A serine in a short loop between helices sits at the center of this site, on an HTH araC/xylS-type domain-containing protein from Spirochaetota. The binder is an antibody Fv, with its VH and VL chains each numbered sequentially.

Target sequence: MIVTSPIPYLCLVRLKKACSLLIQTSFPVTQISQLCGFNDSNFFCKLFRRKYSESPLRYRRKMVKQQSLKT

Starting design: VH: QVQLVQSGAEVKKPGSSVKVSCKASGGSSNKLYVSWVRQAPGQGLEWMGGIVSLADLTNYAQKFQGRVTITADESTSTAYMELSSLRSEDTAVYYCARESNEALKESTSGSLLFVIWGQGTTVTVSS VL: QSALTQPASVSASPGQSITISCTGTSSDIGAYNGVSWYQQHPGKAPKLLIFDDSKRLSGVSHRFSGSKSGNTASLTISGLQAEDEADYYCASRASKGIGVFGTGTKVTVL

Backbone model:
């Protein structure tokens, strides 16, 4: 049986904050990771992809594009 | 289109505080992301700080840390910048600015994307 | 955080080209942070021209172009016109989302 650990609740809270920064600001991904309390931006990106199935930058582009279509 | 309208000019004495407002209107989102930039007479632009209300994030340039407070009131779509312990060198035009969704959609390199600017608020500090 | 370094002034005749340099450090321009360029006419708020080093904002004349190498970015204005007489600022992000502007360059059209 292969079992991956669930994402810790604190990390989920930090990822939600990262999503907010991604869609509302142009902050670089490395700075977003630091501002959200991650010490390692590579770990942040891997965890983000695990939760959202895409990179932070692709997530930003997708979500900002969706906002533009709703205007 | 999003517009930023700032409060009117102020004349202040040294040692006092000033609080400038910046009201956002015309957008499809009520969440506030606003930066504050000042320009002393004959001088260049100086980034002071900003607020991302959705993320509960405020950041400040080190020069202003401890003297500047940036807040937001989402119910009125208004951001505020308060600068305390005013000195004559704080005489400047104070702008609020924000990034546009159009520029953010195209940007990949983390640039400052200040497309939308308020009209500026002149603060004069004199004895 | 120190301001990005720009020449204080540049001048040229109509129709000529000028280039404005913007030099930072490894912690701002050299940290893969994109450079943006702003034009400011007297009494007016700045206007964004270029972002991500070389991308023009929609509606900006193709006479404006940007580039970057190492810690130095450049704005080039070709076919200089009287309306280009203004102050120009580069800007970059530094650590923790902090913004930084250049010292500014006054462009004079002779």
């Amino acid at each position: 049986m292969i079992v991956t650990s669930p994402i810790p609740y604190l990390c989920l809270v930090r990822l939600k904050k990262a999503c907010s920064l991604l869609i509302q600001t142009s902050f670089p991904v490395t700075q977003i990771s630091q501002l959200c309390g991650f010490n390692d931006s590579n770990f942040f990106c891997k965890l983000f992809r695990r939760k959202y199935s895409e990179s932070p930058l692709r997530y930003r582009r997708k979500m900002v594009k969706q906002q533009s279509l709703k205007t | 289109q999003v517009q930023l309208v700032q409060s009117g000019a102020e004349v202040k004495k040294p040692g006092s505080s000033v609080k400038v407002s910046c009201k956002a209107s015309g957008g499809s989102s009520n969440k506030l992301y606003v930066s504050w930039v000042r320009q002393a007479p004959g001088q260049g632009l100086e980034w002071m700080g900003g607020i991302v209300s959705l993320a509960d994030l405020t950041n400040y340039a080190q020069k202003f840390q401890g003297r500047v407070t940036i807040t937001a009131d989402e119910s009125t779509s208004t951001a505020y910048m308060e600068l305390s312990s005013l000195r004559s060198e704080d005489t400047a035009v104070y702008y609020c600015a924000r990034e546009s969704n159009e520029a953010l959609k195209e940007s990949t390199s983390g640039s400052l994307l200040f497309v939308i600017w308020g009209q500026g608020t002149t603060v004069t500090v004199s004895s | 955080q120190s301001a990005l370094t720009q020449p204080a002034s540049v001048s040229a005749s109509p129709g000529q080209s000028i280039t404005i340099s913007c030099t930072g450090t490894s912690s701002d321009i050299g940290a893969y942070n994109g450079v943006s360029w702003y034009q400011q006419h007297p009494g007016k708020a700045p206007k964004l021209l270029i972002f991500d080093d070389s991308k023009r904002l929609s509606g900006v004349s193709h006479r404006f172009s940007g580039s970057k190498s190492g810690n130095t970015a450049s704005l080039t204005i070709s076919g200089l016109q009287a309306e280009d007489e203004a102050d120009y600022y580069c800007a970059s992000r530094a650590s923790k989302g902090i913004g930084v502007f250049g010292t500014g360059t006054k462009v004079t059209v002779l």

All structures and binding effects here come from computation, not measurement.

That serine, target Ser26, accepts or donates hydrogen bonds with VH Glu99, VH Ser111 and VL Arg93. Beside it, target Thr25, Phe27 and Pro28 offer surface to pack against, and the flanking helices present Leu21, Gln24, Gln31 and Val64. Each variant is built on and compared with the baseline, the best design so far.

Q: Would VH Ser28Gln be expected to help or hurt the interaction with the target?

A: Neither, really. This CDR-H1 serine only grazes target Thr71, and the longer glutamine grazes target Gln67 instead. Trading one glancing contact for another at the rim seems to matter little, and the baseline stays.

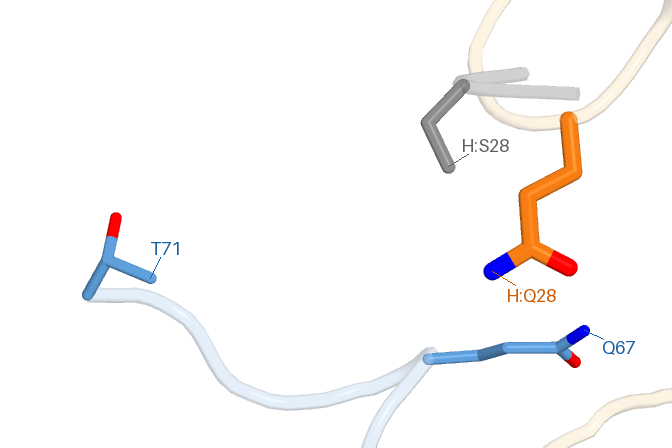
VH Ser28Gln near target Gln67 and Thr71, with the old side chain gray, the new one orange and target residues blue. These views use one predicted model apiece and draw its polar contacts as dashes; the discussion ignores those that don't recur across predictions.

Q: So if I introduce VL Arg93Glu, does predicted binding go down?

A: Yes, it drops sharply. In CDR-L3, the arginine hydrogen bonds to target Ser26 and lies against Phe27, Pro28 and Gln31. The glutamate variant cannot be placed reliably, so its contacts are unknown. A shorter, negatively charged side chain plausibly covers this partly nonpolar patch poorly. The arginine stays.

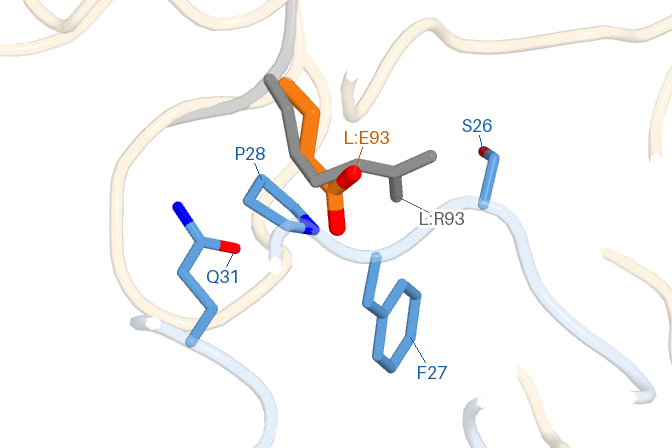
VL Arg93Glu laid onto the earlier pose, with target Ser26, Phe27, Pro28 and Gln31.

Q: Is VH Ser111Lys something I'd regret ordering, going by predicted binding?

A: Probably; binding is modelled as worse. This CDR-H3 serine hydrogen bonds to target Ser26 through its backbone, and the lysine variant yields no dependable structure of the complex. Lysine has the same backbone atoms, so the trouble may lie in fitting a long, charged side chain so close to the target. The mutation is dropped.

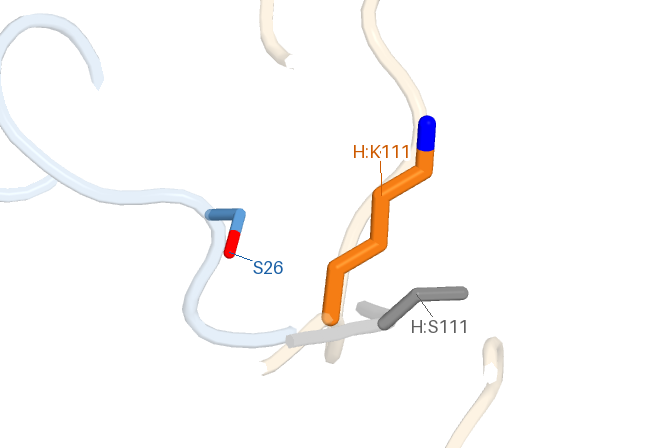
VH Ser111Lys beside target Ser26.

Q: Does VH Gly110Tyr give this binder better predicted affinity than the baseline has?

A: No, far poorer predicted affinity. The glycine, also in CDR-H3, just brushes target Ser26 and Pro28. With tyrosine, the binding geometry becomes uncertain. Glycine takes up little room and allows backbone angles that other residues resist, and an aromatic ring could be unwelcome on either ground. The baseline is unchanged.

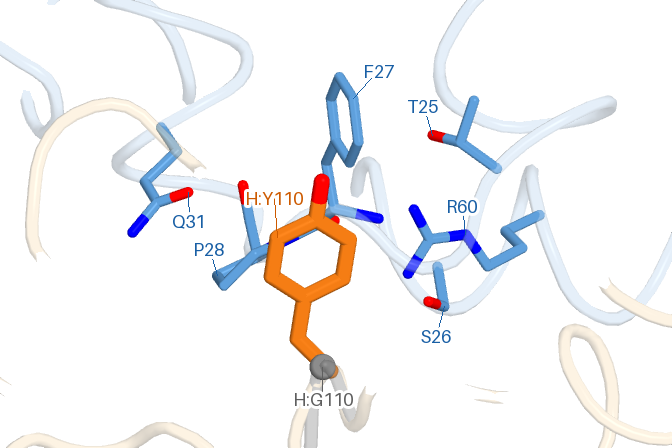
VH Gly110Tyr laid onto the earlier pose, among target Thr25, Ser26, Phe27, Pro28, Gln31 and Arg60.

Q: Could you let me know whether VH Gly110Lys is likely to hurt the interaction?

A: Yes, it likely does. In place of the glycine's light touch on target Ser26 and Pro28, there is again no trustworthy arrangement to inspect. Flexible lysine and rigid tyrosine both fall short, which suggests a need for smallness or backbone freedom here. Glycine stays.

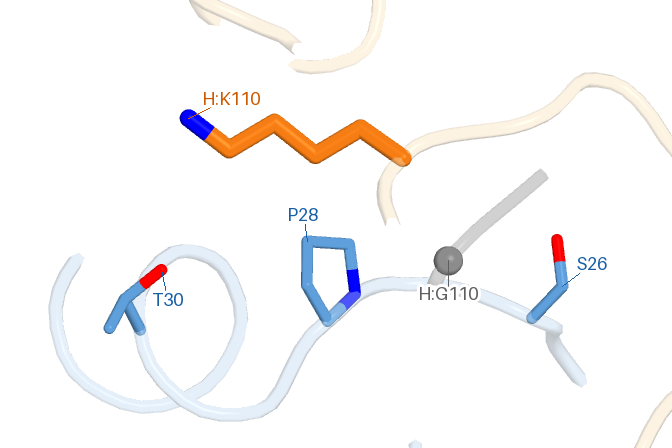
VH Gly110Lys with target Ser26, Pro28 and Thr30.

Q: What's the verdict on VH Ser111Arg?

A: Unfavorable, with weaker predicted binding. The complex is too uncertain to tell whether the backbone hydrogen bond to target Ser26 survives. Arginine and lysine are both long and positive, so these variants cannot separate crowding from repulsion by a target rich in basic residues. Serine is retained.

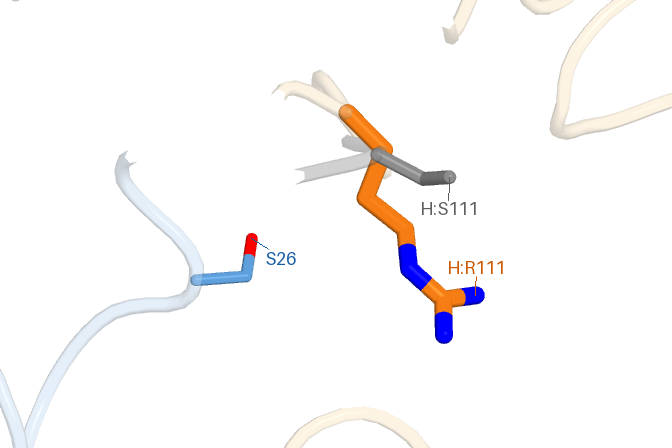
VH Ser111Arg beside target Ser26.

Q: Would VH Leu32Gly help or hurt the modelled interaction?

A: Help. The CDR-H1 leucine scarcely reaches target Gln24, whereas the glycine hydrogen bonds to it through the backbone. Next door, VH Tyr33 gains a backbone-to-backbone hydrogen bond with Gln24 and packs against target Phe27. Removing the side chain apparently lets the loop settle closer, showing how a mutation can act through its neighbor. This variant becomes the baseline.

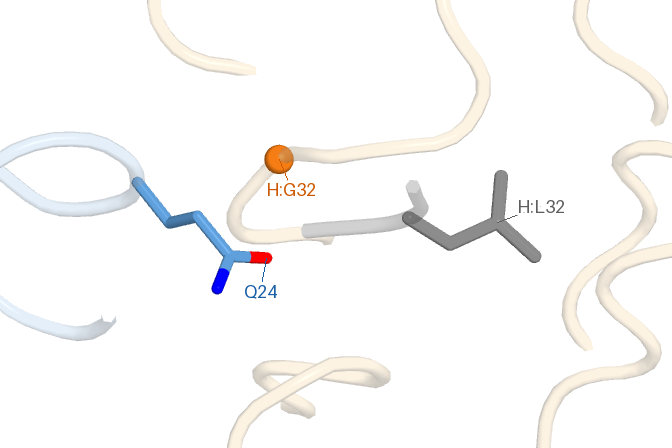
VH Leu32Gly at target Gln24, with the old binder laid onto the new pose.

Q: If I introduce VH Leu57Met and VH Gly110Val together, does predicted binding go down?

A: Yes, by a lot. The CDR-H2 leucine rests on target Phe27 and Leu35, while the glycine skims target Ser26, Phe27 and Pro28. Neither replacement can be located with confidence. Branched valine is a reasonable suspect given the other Gly110 variants, but methionine is not tested alone, so the blame cannot be assigned. Neither is kept.

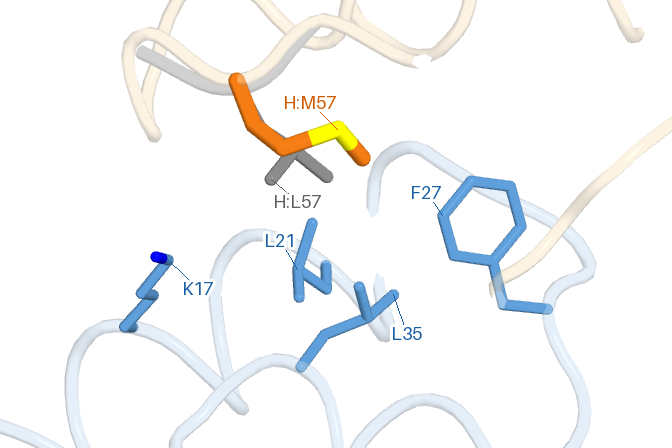
VH Leu57Met laid onto the earlier pose, with target Lys17, Leu21, Phe27 and Leu35.

Q: Would I regret ordering VH Thr108Ser with VH Leu113Val, as far as binding goes?

A: Probably; predicted binding gets worse. Both mutations shrink CDR-H3 side chains. The threonine lightly touches target Leu57, and serine does the same while also brushing Arg61. The leucine packs on target Ser26, which the shorter valine hardly reaches. Elsewhere, VH Lys105 gains packing on target Lys65, but VH Leu104 loses it on Arg60. Looser packing around the central loop may be the cost, though the mutations are not separated. The baseline stands.

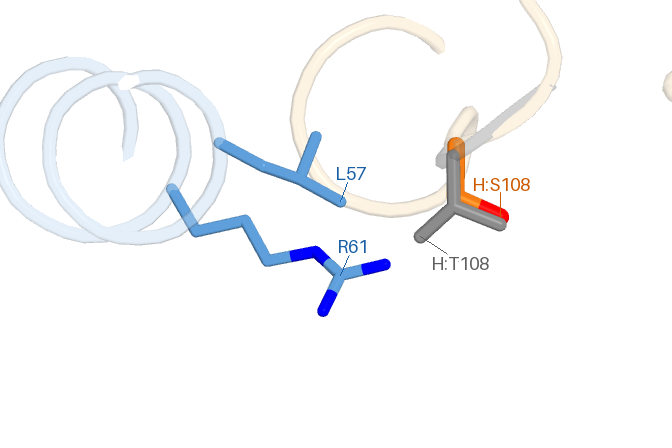
VH Thr108Ser near target Leu57 and Arg61.

Q: Does VH Leu54Thr give better predicted affinity than the baseline?

A: No, about equal predicted affinity. The CDR-H2 leucine packs against target Gln24, and threonine hydrogen bonds to it instead, while VH Val52 loses its packing on target Thr25. Glutamine offers both a carbon stem and a polar tip, so either chemistry can suit it. The gain and losses appear to cancel, and leucine stays.

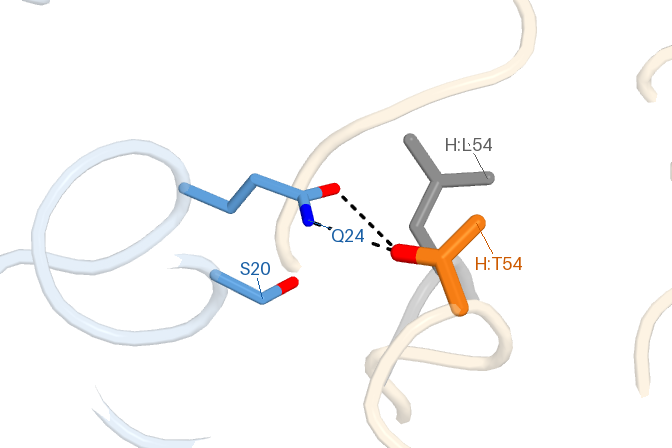
VH Leu54Thr with target Ser20 and Gln24.

Q: Could you tell me whether VL Asn33Ser with VL Arg93Ile is likely to hurt the interaction?

A: Yes, it likely hurts. The CDR-L1 asparagine grazes target Pro28 and Gln31, and serine grazes only Pro28. Isoleucine keeps the arginine's packing on target Phe27 and Pro28 and adds a backbone hydrogen bond to Gln31, but it has no polar group to bond with Ser26. VH Ser111 gains a backbone-to-backbone bond with target Ser26, and VH Leu104 slips off Arg60. Losing the arginine's hydrogen bond is a plausible cause, although the asparagine mutation may contribute. Both are set aside.

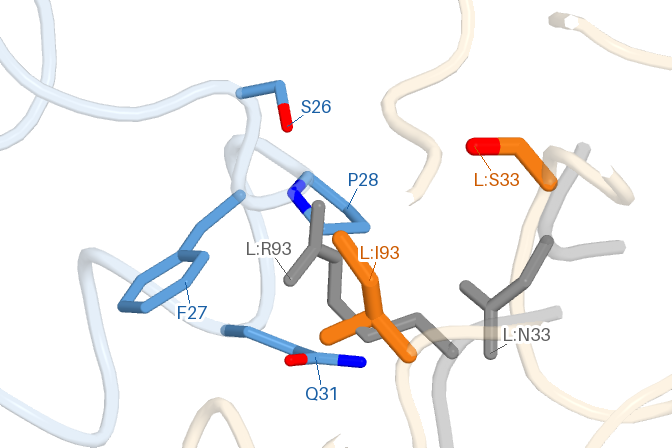
VL Arg93Ile and VL Asn33Ser with target Ser26, Phe27, Pro28 and Gln31.

Q: What's the verdict on VH Lys105Met with VH Ser107Thr?

A: Favorable: predicted binding improves. In CDR-H3, the lysine packs on target Val64. Methionine spreads across Arg61, Val64 and Lys65 and hydrogen bonds to Arg61 through its backbone. The serine has no consistent contact, while threonine brushes target Ser26, Leu57 and Arg60. VH Asn101 gains a hydrogen bond to target Ser68, though VH Gly32 loses its bond to Gln24.

An uncharged side chain should lie more comfortably than lysine along this basic helix, but the credit belongs to the pair. Both mutations join the baseline.

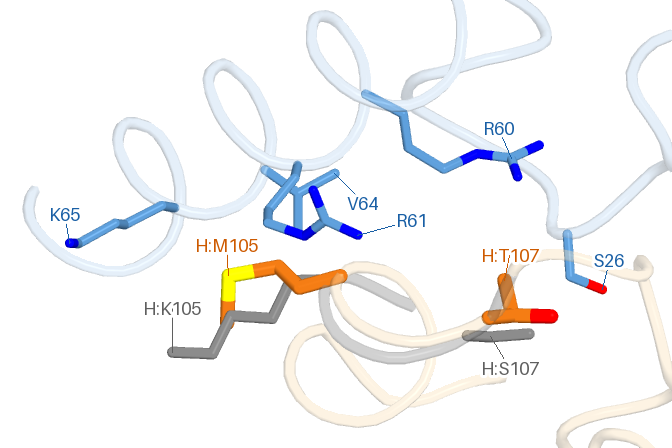
VH Lys105Met and VH Ser107Thr with target Ser26, Arg60, Arg61, Val64 and Lys65.

Q: Is VH Lys31Ser predicted to help or hurt?

A: Neither, really. The CDR-H1 lysine makes only fleeting contact with target Gln24 and Gln67, and serine hydrogen bonds to the Gln24 backbone. A bond at the edge of an interface may do little more than replace one with water, which could explain the tie. Lysine remains.

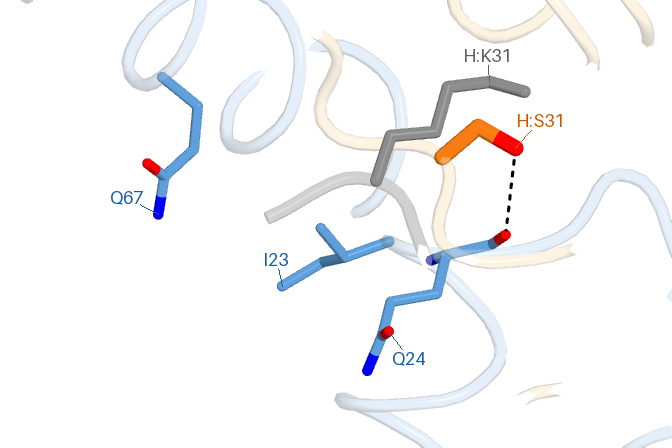
VH Lys31Ser with target Ile23, Gln24 and Gln67.

Q: So if I introduce VH Asn30Pro and VH Tyr33Phe, does predicted binding go down?

A: Yes, it drops. Neither asparagine nor proline holds a contact with the target. Phenylalanine packs on target Thr25 and Phe27 as tyrosine does, and it makes a backbone-to-backbone hydrogen bond with Gln24. These contacts do not explain the decline. Proline might constrain CDR-H1, or the tyrosine hydroxyl might matter indirectly. The baseline keeps both original residues.

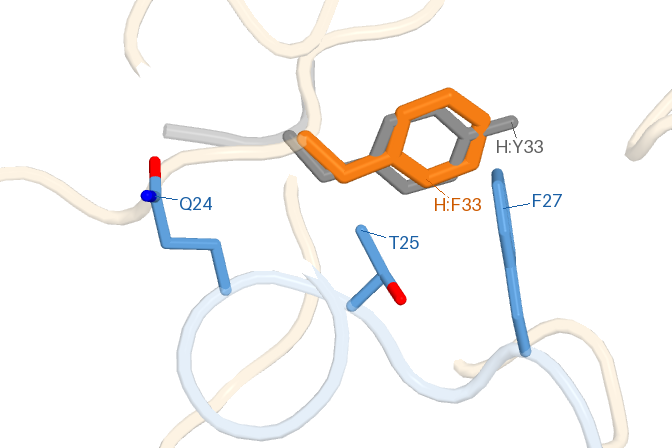
VH Tyr33Phe with target Gln24, Thr25 and Phe27.

Q: Is VL Arg93Tyr something I'd regret ordering, binding-wise?

A: No, it is predicted to improve binding. Tyrosine preserves the arginine's hydrogen bond to target Ser26 and its packing on Phe27 and Pro28, and it also packs on Ser26 itself. Nearby, VL Lys96 gains a backbone hydrogen bond to target Gln31 and packing on Leu35.

Positive charge therefore looks unnecessary here. Arginine and tyrosine both combine a broad, flat surface with a far-reaching hydrogen bond donor, a combination that glutamate and isoleucine lack. Tyrosine enters the baseline.

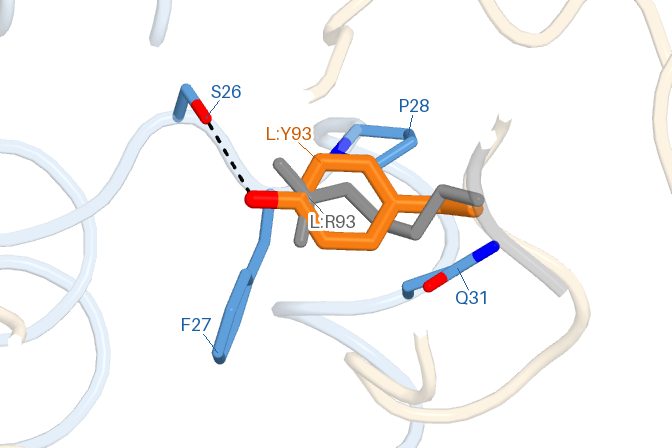
VL Arg93Tyr with target Ser26, Phe27, Pro28 and Gln31.

Q: Does VH Asn101Pro give better predicted affinity than the baseline has?

A: No, about the same predicted affinity. The CDR-H3 asparagine packs on target Val64 and hydrogen bonds to Ser68, whereas proline simply packs on Ser68. That bond seems dispensable, or perhaps a stiffer loop makes up for it. Asparagine stays.

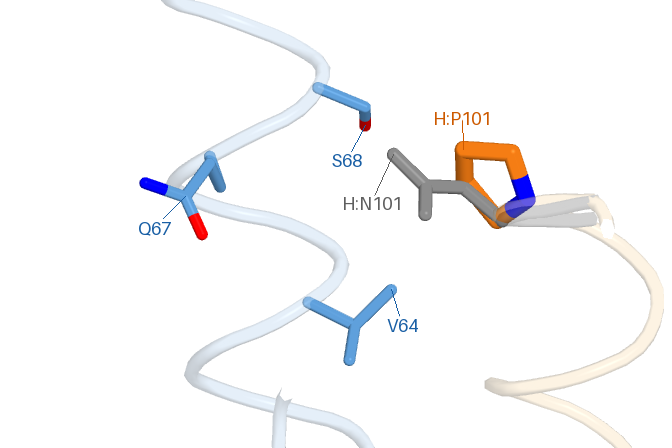
VH Asn101Pro with target Val64, Gln67 and Ser68.

The best design carries VH Leu32Gly, VH Lys105Met, VH Ser107Thr and VL Arg93Tyr. It is predicted to bind far better than the starting design, and its interface is modelled with confidence.

Final design: VH: QVQLVQSGAEVKKPGSSVKVSCKASGGSSNKGYVSWVRQAPGQGLEWMGGIVSLADLTNYAQKFQGRVTITADESTSTAYMELSSLRSEDTAVYYCARESNEALMETTSGSLLFVIWGQGTTVTVSS VL: QSALTQPASVSASPGQSITISCTGTSSDIGAYNGVSWYQQHPGKAPKLLIFDDSKRLSGVSHRFSGSKSGNTASLTISGLQAEDEADYYCASYASKGIGVFGTGTKVTVL

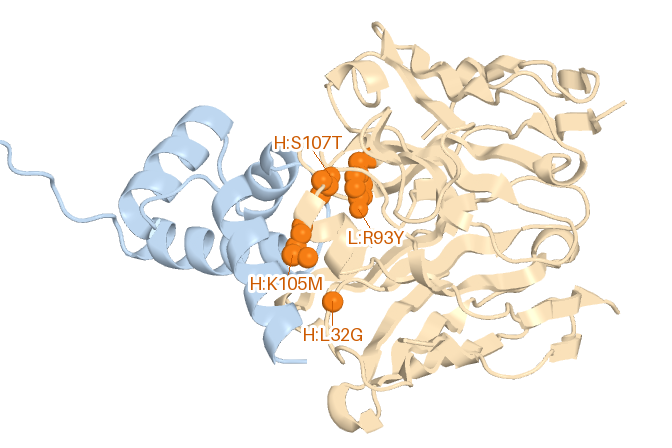
The whole final complex, with the target pale blue, the binder pale orange and side chains that differ from the start as orange spheres.

The predictions favor a binder that closely surrounds the target loop from Thr25 to Pro28. Target Ser26 takes hydrogen bonds from VH Glu99, the VH Ser111 backbone and VL Tyr93, with VH Leu104 and Leu113 packed against it. VL position 93 does best with an aromatic ring bearing a polar tip. Glycine at VH 32 appears to help VH Tyr33 reach target Gln24 and Phe27, while the CDR-L3 backbone holds target Gln31.

Along the target's basic helix, the models favor uncharged VH Met105 together with Thr107, and VH Glu106 forms a salt bridge with target Arg61. Hydrophobic CDR-H2 residues cover target Leu21 and Phe27. VH positions 28, 31, 54 and 101 tolerate the replacements tried, without a clear gain.

The predictions argue against glutamate at VL 93, bulky replacements for VH Gly110, and long, positive side chains at VH 111. Shortening VH Leu113, putting isoleucine at VL 93 and altering VH Asn30 or Tyr33 also call for caution, though each is tested only as part of a pair.